Q: What are the two sequences?

A: The target is UPF0235 protein BJ993_003877 from Nocardioidaceae, or possibly one domain of it: MEIEPDQPWWRPEQGSTTTWLLSVRVQPGASRTGVAGPTGPEGAELKVRLASPPVDGRANEELVRWLARELGVPRSAVTLVRGQTSRSKQLRIDTTNRRS

The starting binder is a nanobody, numbered sequentially along its chain: QVQLVESGGGLVQAGGSLRLSCAASRRIRSFAAMAWFRQAPGKEREFVAKIIIPFNITTYGDSVKGRFTISRDNAEYLVYLQMDSLKPEDTAVYYCAAPESFSNSGRAESYDYWGQGTQVTVSS

Computed backbone of the complex, before any changes:
């Protein structure tokens, strides 16, 4: 019996032991990049405030840089797979080379 | 080899507080999650609290929600369980646990590393 459900915003990619999917909703224009907690219907996305200008395409670069640092993986291990131009984004995280 | 060591257990009166610590032999950020479980005599091991390490997202068992708080130390080797408003039914051996994989389930079967436990006894 499962005592606690998985988080919809952070789950393993089907068929992989090393790859994870992260669903986020980004809010550019913050003073600091950071997690604001689960948000949206049924907590389906993790809200992330980004220290990036709201008027250019740098939000994706900041998100990837910040996630790689927080997760301890190379930047190449973080792939934006959906939401290039949307505040709702999905990223794939390869944990194979994660620092222990 | 990962080692986890709990401390901070003891005897406390109902309504009191205790703070448990779990010391890990690896940096806490190397784990996807860390969790506390407890086992009272004659009962199954019960989920108490979990922290998803990269994002510090916490979840709790229904019986402890609002009374217990899981957290981690900025020094990167300690996880805590602050237990407030303790009740006699909180009496148990408390275990910290961590998975080897990137799993963050609340099920005991998902955790690979376990401490030896620390006894908490709450008297009425």

Every structure and outcome here is a computed prediction, not an experimental measurement.

Q: Where does the nanobody sit?

A: Its CDR2 places Phe55 in a hydrophobic pocket formed by the target's Trp9, Trp10, Leu22, Val35, Leu46, Trp66, Leu67 and Leu71. CDR3 reaches the target's Trp20, CDR1 meets its Arg98, and the framework lies along its acidic N-terminal tail.

Q: Would F31D with S103M change how the nanobody binds?

A: Yes, it is predicted to bind more weakly. The binder's Phe31 in CDR1 only grazes the target's Arg98, and Ser103 in CDR3 only grazes its Trp20. The variant has no reliable pose, and such light contacts don't explain the loss. The starting design remains the incumbent, the best so far.

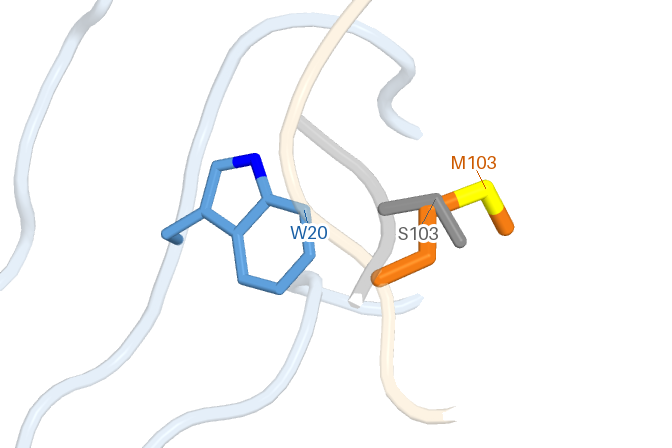
S103M, overlaid on the earlier pose beside Trp20, with the old side chain gray, the new one orange and target residues blue. Only one of the repeated predictions is pictured each time, with dashes for its possible hydrogen bonds; the text counts only contacts that most of the models share.

Q: Is the F102L variant a poorer binder than the incumbent?

A: No, it is predicted to be equivalent, so the incumbent stays. In CDR3, leucine lies against the target's Trp10, Trp20, Thr95 and Arg98 just as phenylalanine does, suggesting that an aromatic ring is dispensable in this design.

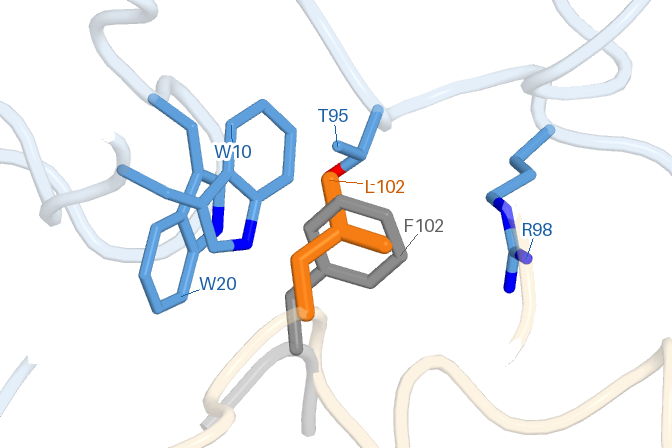
F102L with the target's Trp10, Trp20, Thr95 and Arg98.

Q: Would R107N hurt the binder's grip?

A: No, predicted binding holds steady. Arg107 in CDR3 brushes the target's Ile3, and asparagine brushes Ile3 and Glu4, while the binder's Thr59 stops packing against Glu4. The positive charge seems to add little, and the incumbent stays.

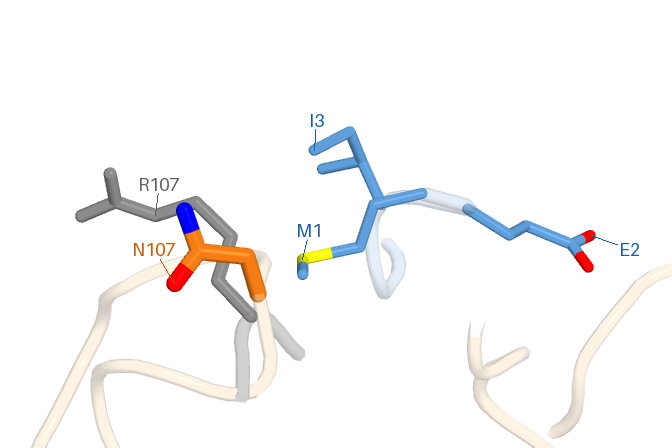
R107N near the target's Met1, Glu2 and Ile3.

Q: Would F55Q with F102H make any difference?

A: Yes, predicted binding is weaker, with no dependable pose, and the pair is dropped. Both mutations put polar groups where phenylalanines cover hydrophobic surface, in the pocket and beside the target's Trp20. Either could be costly.

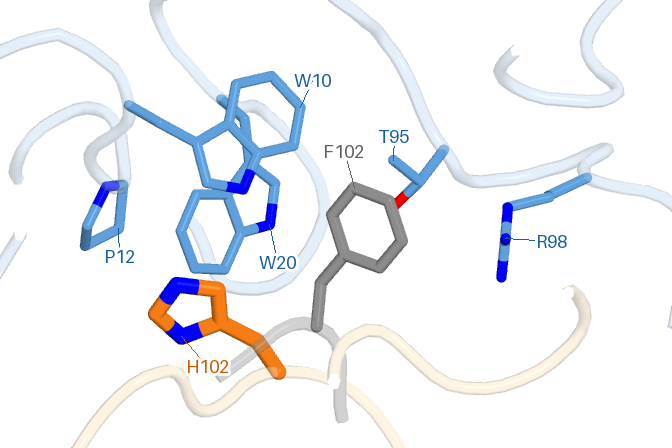
F102H, overlaid on the earlier pose, with the target's Trp10, Pro12, Trp20, Thr95 and Arg98.

Q: Does S30G with F55E make a poorer binder?

A: Yes, a poorer one is predicted, with no settled pose, so the incumbent stands. Ser30 in CDR1 makes a backbone hydrogen bond to the target's Arg98 and touches its Ser100. Glycine could loosen that loop, and glutamate would bury a charge in the pocket, but their effects can't be separated.

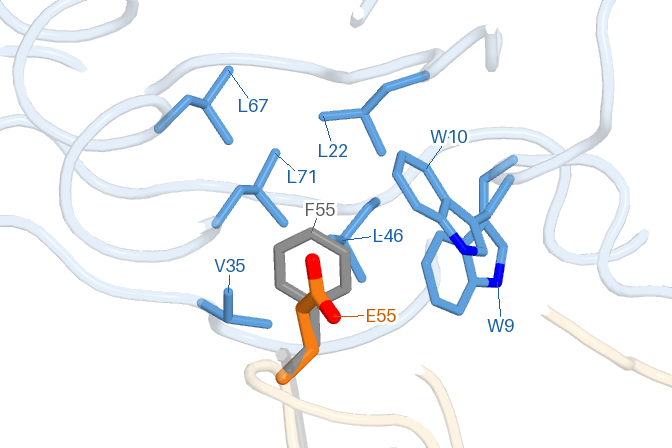
F55E, overlaid on the earlier pose, among target residues including Trp9, Leu22, Val35 and Leu46.

Q: Would F31H with I52L hurt the grip?

A: Yes, the pair is expected to weaken binding and is discarded. Ile52 in CDR2 rests on the target's Gln7 and Trp9. Leucine is just as hydrophobic but branches differently, so shape may matter, though the variant's pose is uncertain and histidine could equally be responsible.

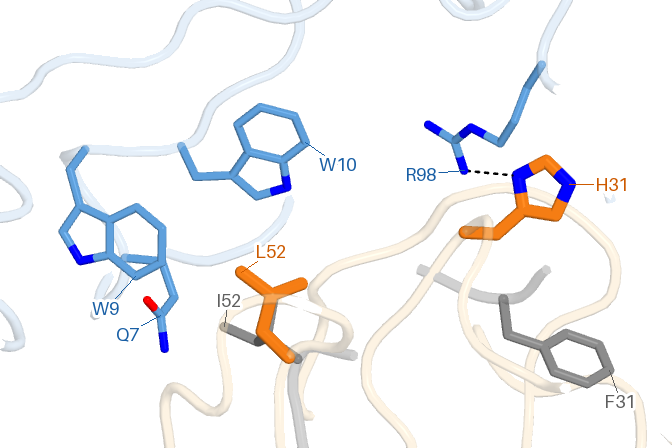
I52L and F31H with the target's Gln7, Trp9, Trp10 and Arg98.

Q: Would S30A with F55Y alter binding?

A: Yes, the prediction is weaker binding, without a trustworthy pose. The pair removes a hydroxyl near the target's Ser100 and adds one inside the hydrophobic pocket, where it may lack a partner. Neither mutation is kept.

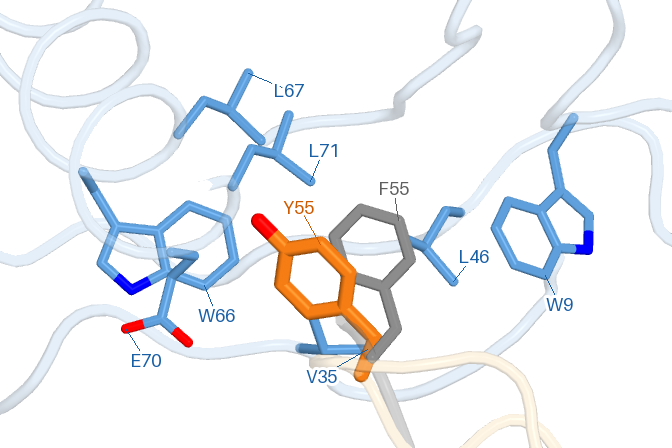
F55Y, overlaid on the earlier pose, with target residues including Trp9, Trp66, Leu67 and Glu70.

Q: Is the variant with F102I and R107E a poorer binder?

A: Yes, it is predicted to be poorer, and no clear pose emerges. Isoleucine may fit against the target's Trp20 less well than phenylalanine or leucine, or glutamate may be repelled by the acidic tail. The incumbent stays.

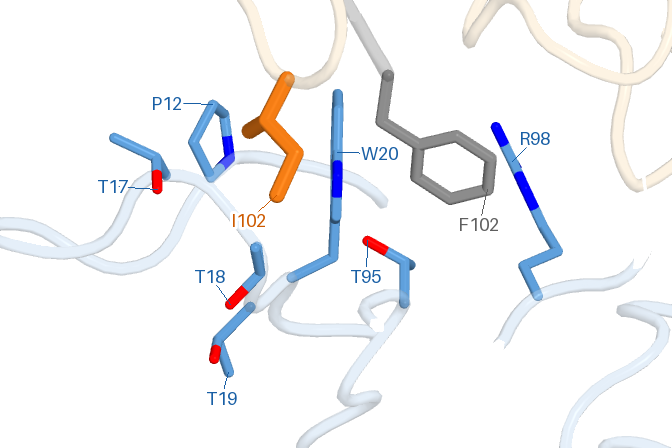
F102I with target residues including Pro12, Trp20, Thr95 and Arg98.

Q: Would R29L hurt the grip?

A: Yes, predicted binding weakens, the pose becomes uncertain, and the mutation is dropped. Arg29 in CDR1 bonds to the target's Arg98 through the backbone, which leucine could also do, so the contacts don't explain this.

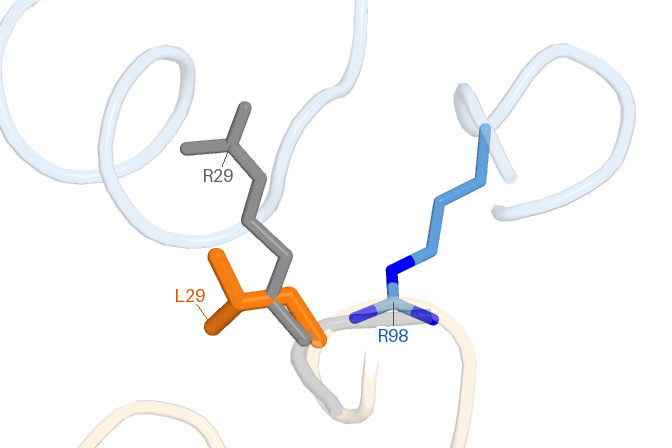
R29L, overlaid on the earlier pose, beside the target's Arg98.

Q: Would R29P with G106L change anything?

A: Yes, computed binding is weaker, with no reliable pose. Proline constrains the CDR1 backbone near the target's Arg98, while leucine adds bulk where Gly106 in CDR3 skims its Ile3 and Glu4. Either might interfere, and neither is kept.

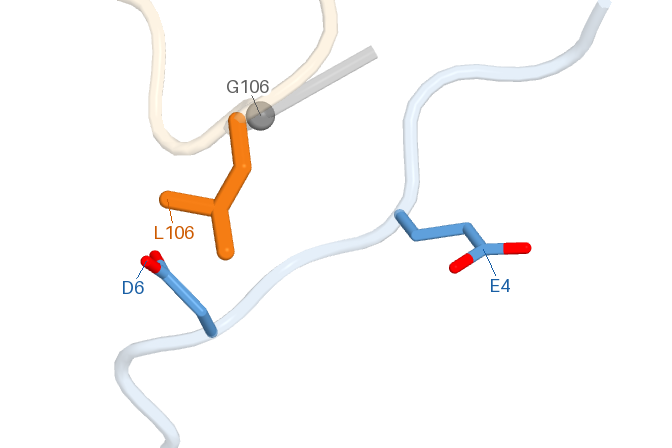
G106L beside the target's Glu4 and Asp6.

Q: Does S101N with S103R make a poorer binder?

A: No, it is predicted to be a better one and becomes the incumbent. In CDR3, position 101 has no lasting target contact before or after, but Arg103 lies against the target's Trp20, which serine only grazed. The binder's Pro54 also gains contact with the target's Trp10. Arginine often pairs well with aromatic rings, though asparagine could contribute by shaping the loop.

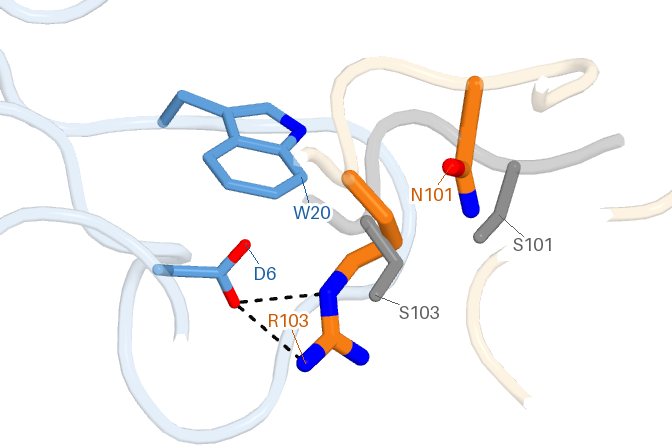
S103R and S101N with the target's Asp6 and Trp20.

Q: Would F55Y alone hurt the grip?

A: Yes, it is predicted to weaken binding greatly, leaving no dependable pose. The only addition is a hydroxyl, which suggests that the pocket lacks either room or a partner for it. Phe55 stays.

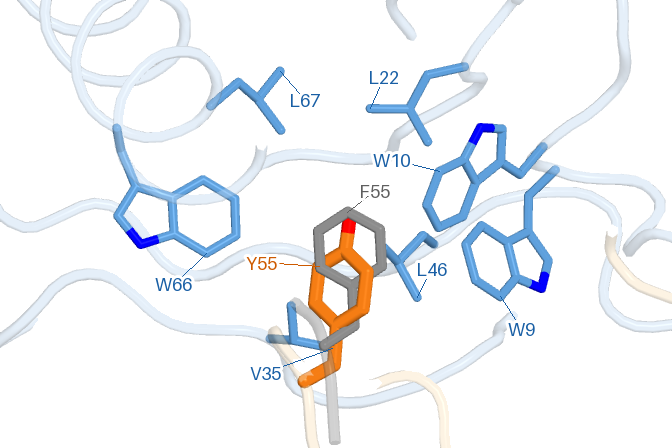
F55Y, overlaid on the earlier pose, among target residues including Trp9, Leu22, Val35 and Trp66.

Q: Would F55L bind any differently?

A: Yes, far more weakly in the prediction, again without a settled pose, so it is dropped. Leucine is hydrophobic but smaller and not flat, so the pocket seems to need the ring's shape too.

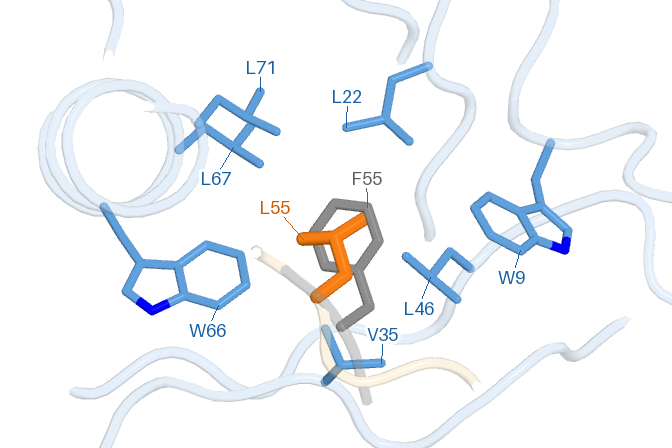
F55L with target residues including Trp9, Leu46, Trp66 and Leu71.

Q: Is the I57V variant a poorer binder?

A: No, it is predicted to be better and takes over as incumbent. In CDR2, valine keeps isoleucine's contacts with the target's Trp9 and Pro38, while the binder's Pro54 loses Trp10. A smaller side chain may sit more easily at the pocket's rim, but the contacts don't explain the gain.

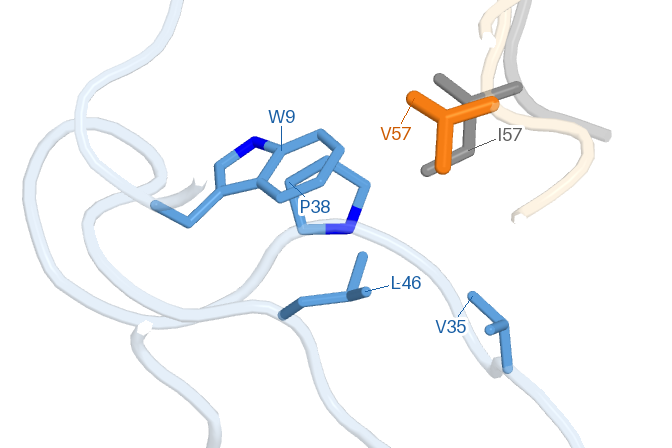
I57V with the target's Trp9, Val35, Pro38 and Leu46.

Q: Would I52V with F102L hurt the grip?

A: Yes, predicted binding is much weaker, and the incumbent stays. Val52 keeps the target's Trp9 but loses its Gln7. Leu102 keeps only its Trp20, losing Trp10, Leu71, Thr95 and Arg98, and the binder's Ser30 loses its hydrogen bond to Arg98. F102L was neutral in an earlier design, so valine or the combined loss of bulk may be responsible.

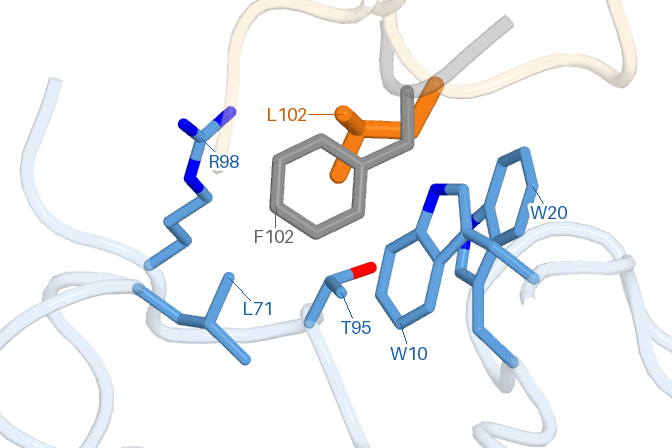
F102L with the target's Trp10, Trp20, Leu71, Thr95 and Arg98.

Q: Would I52M with S110G change binding?

A: Yes, it is predicted to be far stronger, making this the new incumbent. Met52 trades the target's Gln7 for Trp10 while keeping Trp9, and position 110 in CDR3 loses a faint touch on its Ile3. The binder's Arg103 gains a salt bridge to the target's Glu4, while Ser30 and Phe47 gain packing against its Ser100 and Ile3, respectively. Flexible methionine may mould to the tryptophans and glycine may let CDR3 settle, but the credit belongs to the pair.

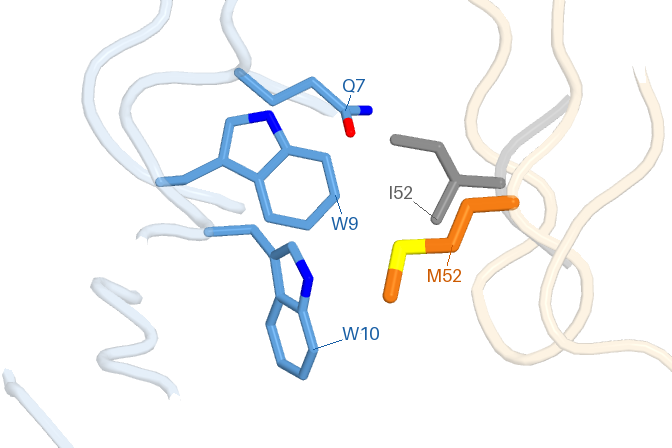
I52M with the target's Gln7, Trp9 and Trp10.

Q: Does F55V with V57I make a poorer binder?

A: Yes, a far poorer one is predicted, with no clear pose, and it is discarded. Valine probably leaves much of the pocket empty, and restoring Ile57 undoes an earlier gain.

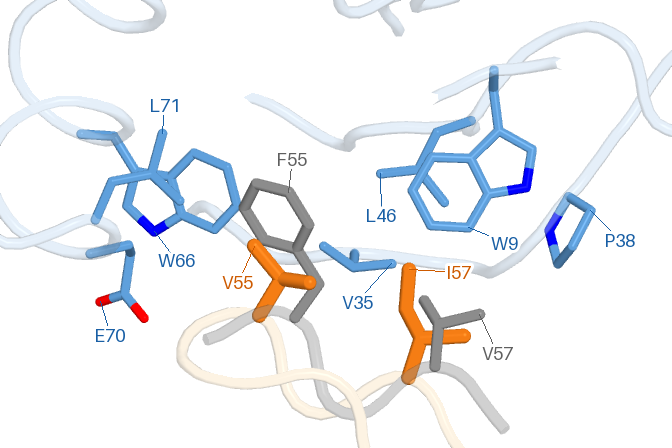
F55V and V57I with target residues including Trp9, Val35, Pro38 and Trp66.

Q: Would F31L with S105Q hurt the grip?

A: Yes, predicted binding falls sharply, so the incumbent stands. Leu31 grazes the target's Arg98 as phenylalanine does. In CDR3, Ser105 nestles against the target's Asp6 and hydrogen-bonds to it, whereas glutamine only brushes Glu4, and the binder's Arg103 loses its salt bridge. The longer side chain may disrupt this polar network, though it is not tried alone.

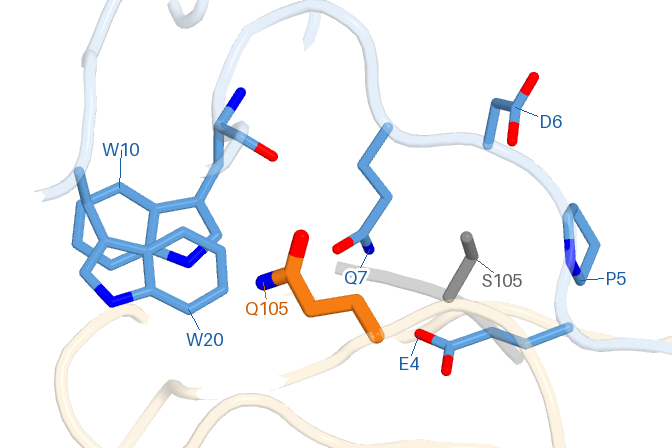
S105Q with target residues including Glu4, Pro5, Asp6 and Gln7.

Q: Which design is best overall?

A: The one from round 16, carrying I52M, I57V, S101N, S103R and S110G, is predicted to bind far better than the start, with a confidently modelled interface: QVQLVESGGGLVQAGGSLRLSCAASRRIRSFAAMAWFRQAPGKEREFVAKIMIPFNVTTYGDSVKGRFTISRDNAEYLVYLQMDSLKPEDTAVYYCAAPENFRNSGRAEGYDYWGQGTQVTVSS

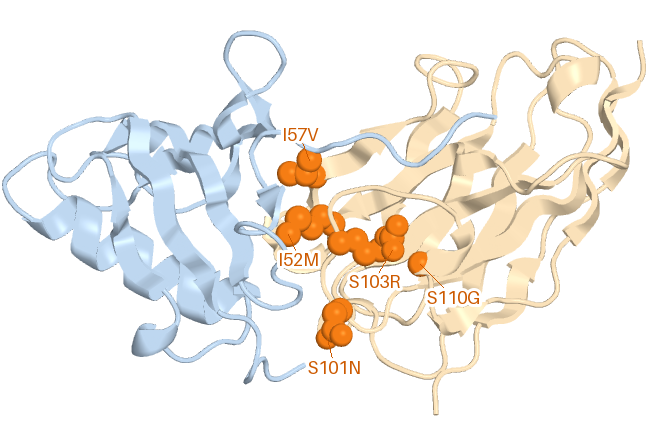
The final complex, with the target pale blue, the binder pale orange and side chains that differ from the start as orange spheres.

Q: What does this target want from a binder?

A: The predictions favor phenylalanine at binder position 55, filling the hydrophobic pocket. Around it they favor valine at 57 against the target's Trp9 and Pro38, methionine at 52 across its Trp9 and Trp10 (tried only with Gly110), and a large hydrophobic residue at 102 beside its Trp20, most dependably phenylalanine.

The acidic tail appears to suit positive charges and hydrogen-bonding partners. The binder's Lys50 and Arg103 (introduced with Asn101) form salt bridges with the target's Glu4, Ser105 bonds to its Asp6, and the backbones of Phe47 and Gly106 pair with the tail's backbone.

The predictions disfavor smaller, polar or charged residues at 55, and even tyrosine. They also argue for keeping Arg29 and, less certainly because the evidence comes from paired mutations, for keeping Phe31 and avoiding added bulk at 105 and 106.